Side-chain replacements in an antibody against NAD(P)H-quinone oxidoreductase subunit O

A lone tryptophan marked the site on the target, subunit O of NAD(P)H-quinone oxidoreductase from Synechococcus sp. It lay on a strand, sharing the site with a tyrosine, a short helix and a turn bearing two aspartates. An antibody Fv against this surface was varied by a script, each mutant being made from and compared with the incumbent, the best design so far. All structures were computed, and all effects were judged from the modelled interface rather than measured.

Target: MAIKRGTLVRAIREKLQGSLEAQASDPLIPNYVFETPGEVVDIKDDYLQIKFGAVPTPPIWLRADQVEEIAS

Starting antibody: VH: QVQLVESGGGVVRPGRSLRLSCAASGFTVSDHGMNWVRQAPGKGLEWVAYIRSSGSSIYYRDSVKGRFTISRDDSKNTLYLQMNSLRTEDTAVYYCARITPFYLNIYGLALAMGVWGLGTTVTVSS VL: DIVMTQSPLSLSVTPGEPASISCRSSQSVENDYGSPWFDWYLQKPGHSPQLLIYLASYRASGVPDRFSGSGSGTEYTLKISRVEAEDVGVYYCMQDREFPYTFGQGTKLEIK

Co-folded model of the target and the binder:
Amino acid sequence: MAIKRGTLVRAIREKLQGSLEAQASDPLIPNYVFETPGEVVDIKDDYLQIKFGAVPTPPIWLRADQVEEIAS
Amino acid sequence: QVQLVESGGGVVRPGRSLRLSCAASGFTVSDHGMNWVRQAPGKGLEWVAYIRSSGSSIYYRDSVKGRFTISRDDSKNTLYLQMNSLRTEDTAVYYCARITPFYLNIYGLALAMGVWGLGTTVTVSS
Amino acid sequence: DIVMTQSPLSLSVTPGEPASISCRSSQSVENDYGSPWFDWYLQKPGHSPQLLIYLASYRASGVPDRFSGSGSGTEYTLKISRVEAEDVGVYYCMQDREFPYTFGQGTKLEIK
Repeated sequence: MAIKRGTLVRAIREKLQGSLEAQASDPLIPNYVFETPGEVVDIKDDYLQIKFGAVPTPPIWLRADQVEEIAS
Repeated sequence: QVQLVESGGGVVRPGRSLRLSCAASGFTVSDHGMNWVRQAPGKGLEWVAYIRSSGSSIYYRDSVKGRFTISRDDSKNTLYLQMNSLRTEDTAVYYCARITPFYLNIYGLALAMGVWGLGTTVTVSS
Repeated sequence: DIVMTQSPLSLSVTPGEPASISCRSSQSVENDYGSPWFDWYLQKPGHSPQLLIYLASYRASGVPDRFSGSGSGTEYTLKISRVEAEDVGVYYCMQDREFPYTFGQGTKLEIK
């Protein structure tokens, strides 16, 4: 996995459909997760903790294969 | 049902090698981070090595770096610990353990050793 | 390295009485957003270790509710409200906040 702390990512909608991570969200994963950049703030195994700076909510946990790096 | 079974332990003289195996059943070994943890006779638990589920990262405790190699064979669903240049202080029961995810919600993830093997005994003595 | 220090190292308890085990880490085991990478394990005599508590305070599947964990930062506590004979064994705290992962020394729980 090439993603590290500080990497900007965006969630991949198709990778979250039917996933355990989507099921952990109540009610649904909010659109800002797919539509705005999030910063990787921690990594445990192949899981990423991601903080979305555009919103005041806590960081969320997604798998590395559910996100893509944002190219500048 | 989920199970881990270690094998390959034995009695060897210092400087020799052993390869430990950890056969997984009921789950795919490459879906989880894996640890080796050892316990010397009458002593506490000691973490030895980690391999990330993707296989991209490996870490060792300092006392085994350069002597031990963690690896796995995904086609056999098996984790390995190759132990070279064995020392008497490596004498222990060796456990493999699966790092298991627990979701509280999307904000709360736990990763802990939820599945442990039975252990295999390594004795290094002259 | 994060040093995990347990107290007491040995504990002898009358059945039905409470027990408390402390674990102190040499530095915080919480990440910047409050996730405590801290677990408790139990090793019963003759058995492999088993997960007891994860994220400092959540019971693993099948763990009775007489077990509870609490704490934050560098100070963590495992409590057993009413000790039973099956609770005998060695209790280990563990951090996996950063490598090398480290355990406490263990606390041996015995029945009086």

Numbering ran sequentially along each chain. Antibody residues are labelled heavy or light, and all others belong to the target. In the starting model, heavy CDR3 lay across target Tyr47, Trp61 and the helix, heavy CDR2 met Asp45 and Asp46, and the light chain reached Lys44 and its surroundings.

Heavy p.Tyr103Phe had a positive predicted effect and became the incumbent. The CDR3 tyrosine had rested against target Leu20, Glu21 and Ala24 and hydrogen-bonded to Glu21. Phenylalanine gave up that bond but kept the packing and added Tyr47 and Trp61, suggesting that a ring without a hydroxyl settled better into this largely nonpolar patch.

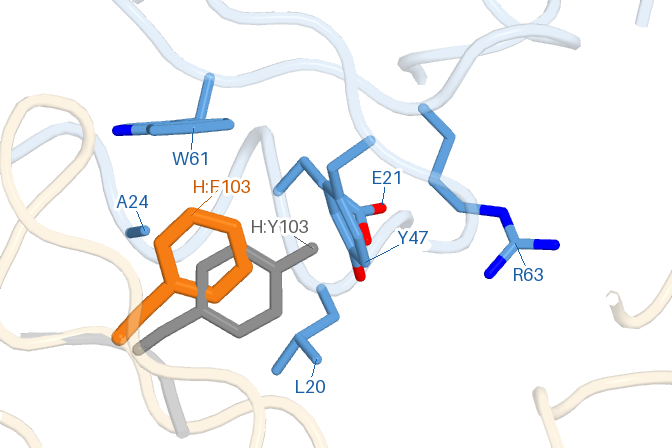
Heavy p.Tyr103Phe, with the old side chain gray, the new one orange, and target Leu20, Glu21, Ala24, Tyr47 and Trp61 blue. In every panel, a dashed line is a polar contact in that particular model; a bond that most other predictions lack is treated as absent in the text.

For heavy p.Ala112Met + light p.Tyr101Arg, the predicted effect was neutral, and the incumbent stayed. Neither residue at heavy 112 made a lasting contact. In light CDR3, a tyrosine that grazed target Lys44 became an arginine that formed a salt bridge with Asp45, a gain perhaps offset by the positive charge of nearby Lys44.

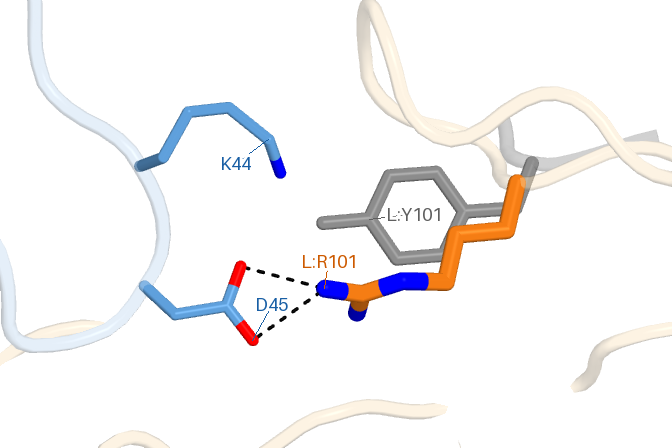
Light p.Tyr101Arg beside target Lys44 and Asp45.

The predicted effect of heavy p.Ser53Tyr was negative. The CDR2 serine had hydrogen-bonded to target Asp46 through both backbone and side chain. Tyrosine kept the backbone bond but exchanged the other for packing, and a small hydroxyl donor probably suited the carboxylate better.

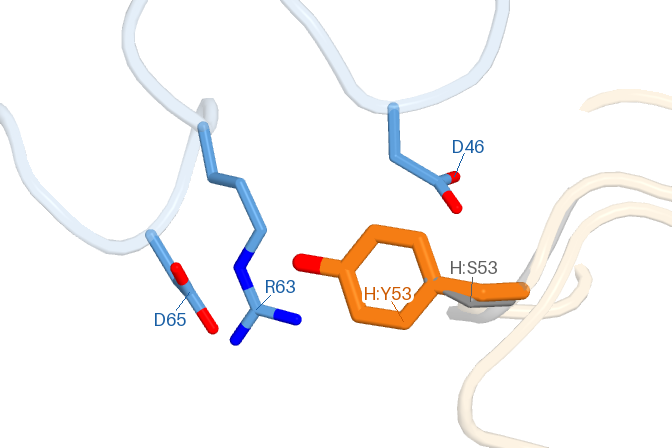
Heavy p.Ser53Tyr with target Asp46, Arg63 and Asp65.

Heavy p.Arg52Ser also gave a negative predicted effect. Arginine had lain against target Asp45 and bonded to its backbone, whereas serine only brushed the two aspartates. Neighbours gained hydrogen bonds, but heavy Tyr50 and Ile99 lost their packing against Asp45, so the long side chain may have helped seat the turn.

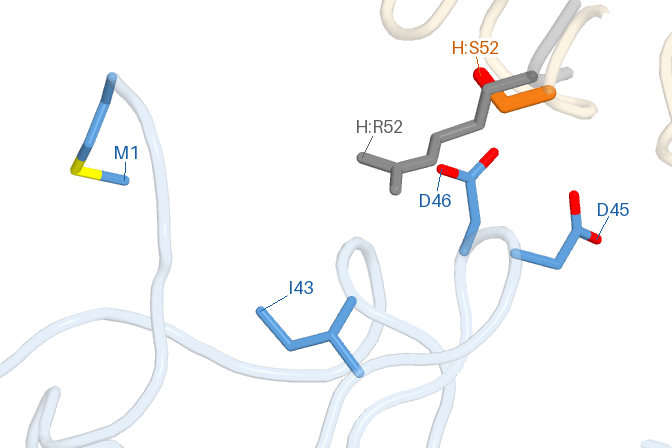
Heavy p.Arg52Ser near target Asp45 and Asp46.

With light p.Val29Ala + light p.Tyr101Arg, the predicted effect was negative. The arginine again paired with target Asp45 close to Lys44. Light 29 had no stable contact before or after, so any cost of shrinking it was presumably indirect, perhaps through weaker support for CDR1.

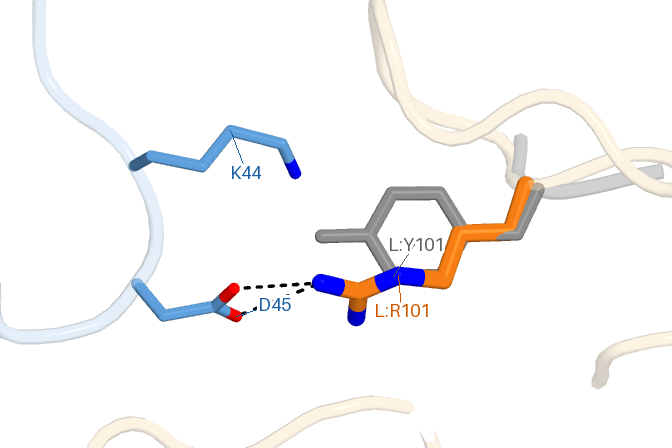
Light p.Tyr101Arg with target Lys44 and Asp45.

Heavy p.Ile99Val + heavy p.Gly108Ile + light p.Tyr101Arg produced a positive predicted effect, and all three were carried forward. Heavy 99 still packed against target Asp45, heavy 108 still only skimmed Trp61, and the arginine made its Asp45 salt bridge. Elsewhere, heavy Asp31 and Ser53 gained hydrogen bonds to target Arg63, and heavy Arg52 paired with Asp46. Since the arginine had brought no improvement in other company, the credit belonged to the combination.

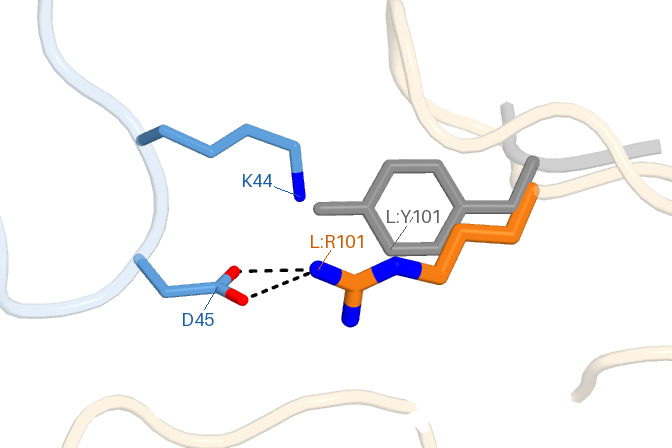
Light p.Tyr101Arg next to target Lys44 and Asp45.

Heavy p.Tyr50Arg + heavy p.Tyr107Trp was negative in its predicted effect. The CDR2 arginine turned a hydrogen bond with target Asp45 into a salt bridge but put more positive charge near Lys44. In CDR3, tryptophan kept the tyrosine's contacts with Pro58 and Trp61 but lost Ile60. Either replacement could have been responsible.

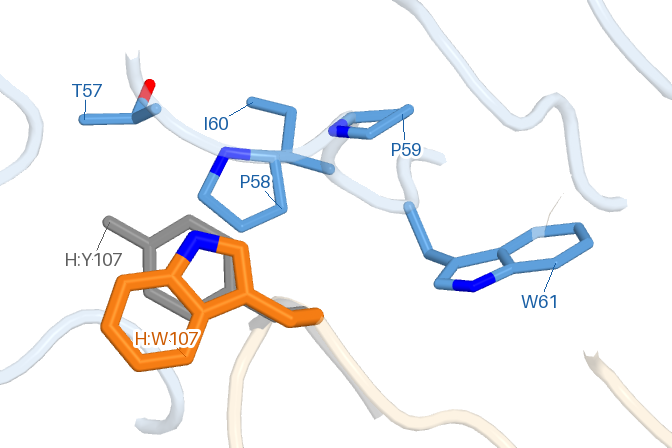
Heavy p.Tyr107Trp along target Pro58, Ile60 and Trp61.

Light p.Asp96Ser + light p.Arg97Tyr + light p.Glu98Asp left the prediction essentially unchanged and was not kept. Like-charge encounters with target Asp45 and Arg5 disappeared, but so did the salt bridges from light Asp96 to Lys44 and light Arg101 to Asp45. Light 98 only grazed Lys44. Gains and losses may have cancelled.

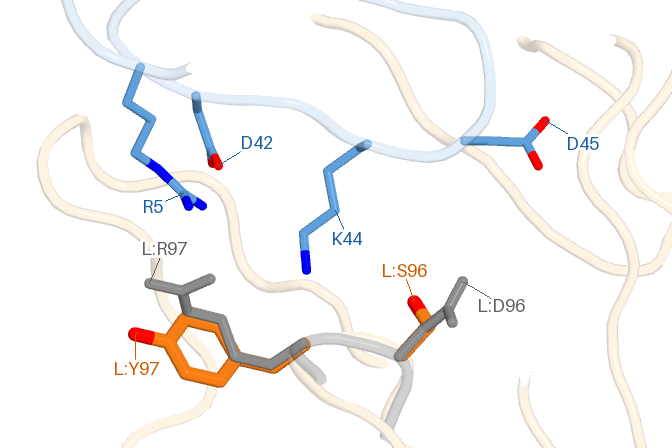
Light p.Asp96Ser + light p.Arg97Tyr among target Arg5, Asp42, Lys44 and Asp45.

A positive predicted effect made heavy p.Thr100Glu + light p.Asn31Asp the new incumbent. The contacts did not explain why. Neither new side chain held the target steadily, and the light CDR1 asparagine's hydrogen bonds to Asp42 and Gln49 were lost, although light Arg97 gained a backbone bond to Lys44.

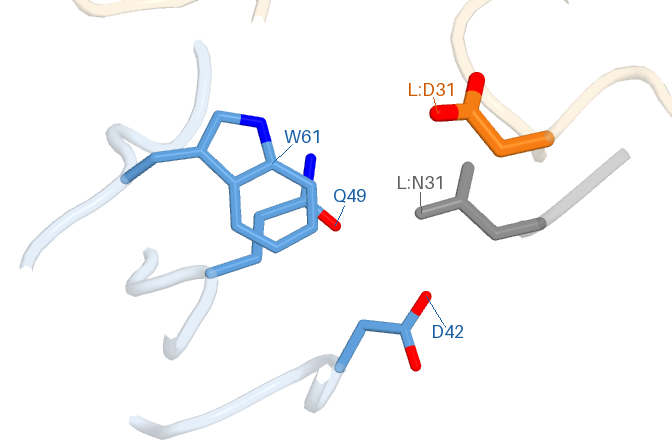
Light p.Asn31Asp with target Asp42, Gln49 and Trp61.

Heavy p.Gly33Asn + heavy p.Leu111Val + light p.Arg97Trp had a strongly negative predicted effect. The antibody could no longer be placed reliably, so its new contacts were unknown. Previously, the glycine's backbone had bonded to target Asp46 and the arginine's to Lys44, while the leucine had pressed against Lys44, Asp45 and Tyr47. Disturbing any of these might have mattered.

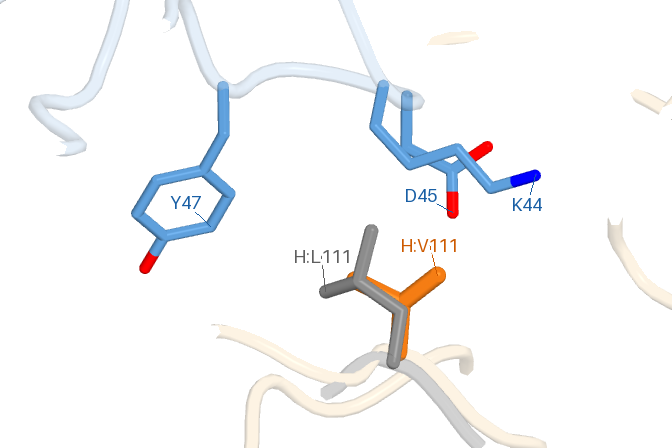
Heavy p.Leu111Val with target Lys44, Asp45 and Tyr47.

The predicted effect was negative for heavy p.Ile58Lys + heavy p.Ile108Gly + light p.Phe38Leu. Only heavy 108 reached the target, skimming Trp61 in both forms. Heavy Phe103 lost its own contact with Trp61, hinting at an indirect shift that could not be assigned to one replacement.

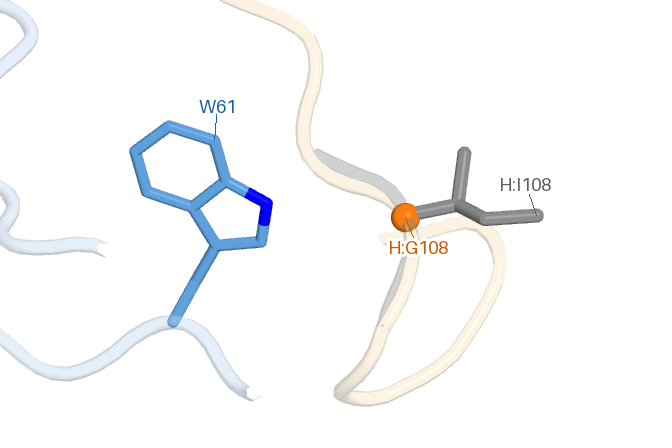
Heavy p.Ile108Gly beside target Trp61.

Heavy p.Ser53Tyr, repeated on the newer incumbent, again had a negative predicted effect. Serine by then hydrogen-bonded to both target Asp46 and Arg63. Tyrosine spread over those residues, Ala64 and Asp65, and bonded to the Asp65 backbone, but the wider contact apparently did not repay the loss of serine's side-chain bonds.

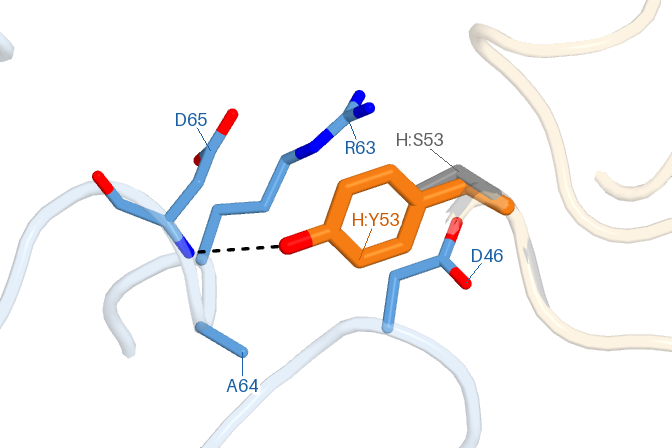
Heavy p.Ser53Tyr with target Asp46, Arg63, Ala64 and Asp65.

Light p.Ser35Gln + light p.Glu98Asp was predicted to be neutral, leaving the incumbent in place. Light 35 had no stable contact either way, and shortening light 98 removed only a glancing touch on target Lys44, consistent with both positions being peripheral.

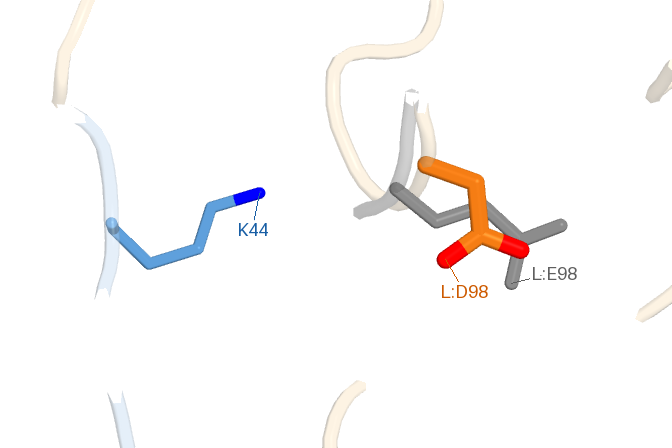
Light p.Glu98Asp with target Lys44.

From heavy p.Gly33Lys + light p.Phe99Asn + light p.Arg101His came a negative predicted effect. The CDR1 lysine formed a salt bridge with target Asp45, but the glycine's backbone bond to Asp46 vanished. Both light positions lost touch with Asp45, including the arginine's salt bridge. The new ion pair seemingly could not compensate.

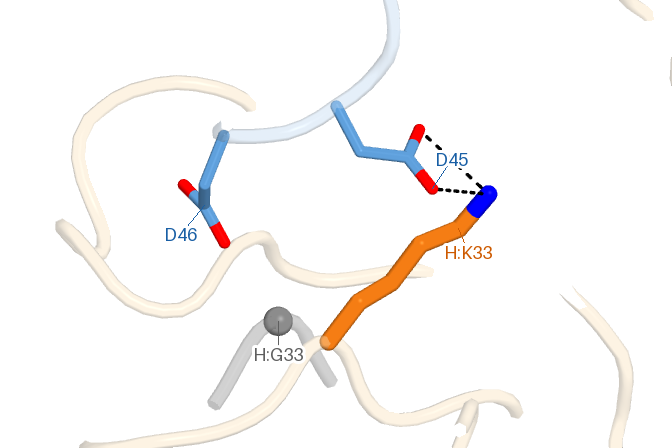
Heavy p.Gly33Lys near target Asp45 and Asp46.

For heavy p.Leu111Lys, the predicted effect was strongly negative, and no trustworthy arrangement of the complex emerged. The CDR3 leucine had nestled against target Lys44, Asp45 and Tyr47. Lysine probably forced a charge into a snug space beside another lysine, a cost that the nearby aspartate could not offset.

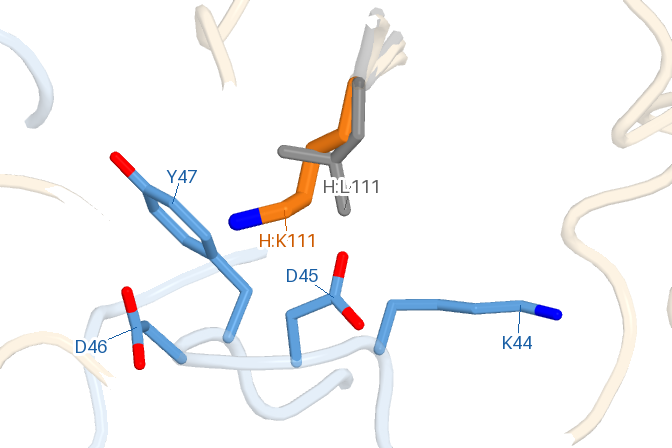
Heavy p.Leu111Lys with target Lys44, Asp45, Asp46 and Tyr47.

Heavy p.Arg52Ser + heavy p.Pro101Thr + light p.Arg101Tyr gave a negative predicted effect. Threonine preserved proline's packing against target Leu20 and Tyr47, but removing the arginines cost a hydrogen bond to the Asp45 backbone and the salt bridge to its side chain. The serine, already unfavorable alone, was a likely contributor.

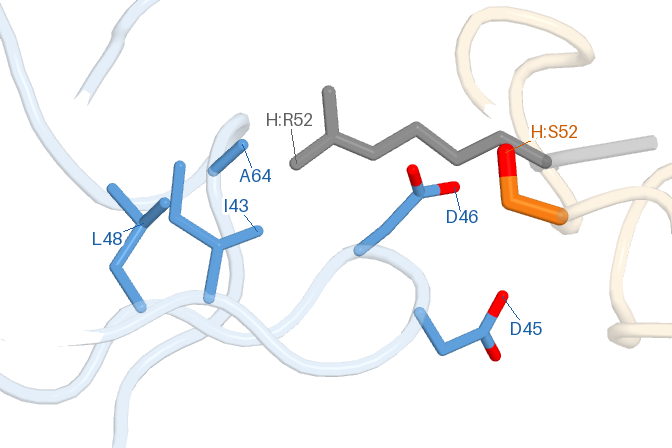
Heavy p.Arg52Ser among target Ile43, Asp45, Asp46 and Leu48.

The best design overall carried heavy p.Ile99Val + p.Thr100Glu + p.Tyr103Phe + p.Gly108Ile and light p.Asn31Asp + p.Tyr101Arg. Relative to the start, the predicted effect was strongly positive, and the interface was modelled with confidence.

Final antibody: VH: QVQLVESGGGVVRPGRSLRLSCAASGFTVSDHGMNWVRQAPGKGLEWVAYIRSSGSSIYYRDSVKGRFTISRDDSKNTLYLQMNSLRTEDTAVYYCARVEPFFLNIYILALAMGVWGLGTTVTVSS VL: DIVMTQSPLSLSVTPGEPASISCRSSQSVEDDYGSPWFDWYLQKPGHSPQLLIYLASYRASGVPDRFSGSGSGTEYTLKISRVEAEDVGVYYCMQDREFPRTFGQGTKLEIK

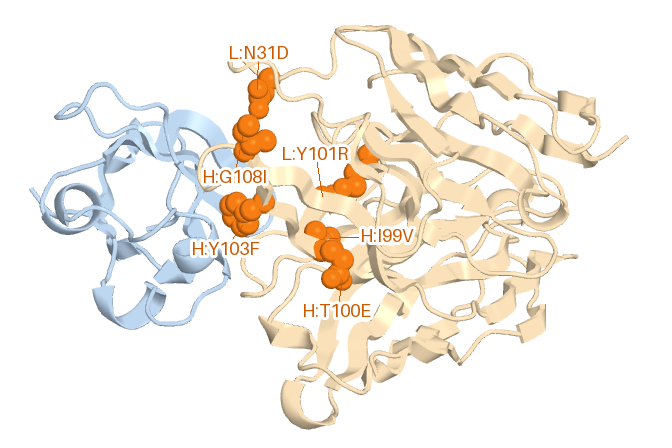
The whole final complex, with the target pale blue, the antibody pale orange and side chains that differ from the start as orange spheres.

The predictions favored a nonpolar heavy CDR3 surface over the target's helix, Tyr47, Ile60 and Trp61. Heavy Pro101, Phe103, Ile106, Tyr107, Leu109 and Leu111 supplied it, flanked by the rings of light Tyr33 and Trp37. Single replacements supported phenylalanine over tyrosine at heavy 103 and, emphatically, leucine over lysine at heavy 111.

At the target's acidic turn, they favored well-placed polar groups: a long arginine at heavy 52 and a small serine at heavy 53. Glycine at heavy 33 and arginine at light 101 also held this turn, though their evidence came only from combined replacements. The changes to avoid were a positive charge at heavy 111, a bulky ring at heavy 53 and a shortened side chain at heavy 52. A new salt bridge to target Asp45 did not ensure a predicted gain, possibly because Lys44 stood next door.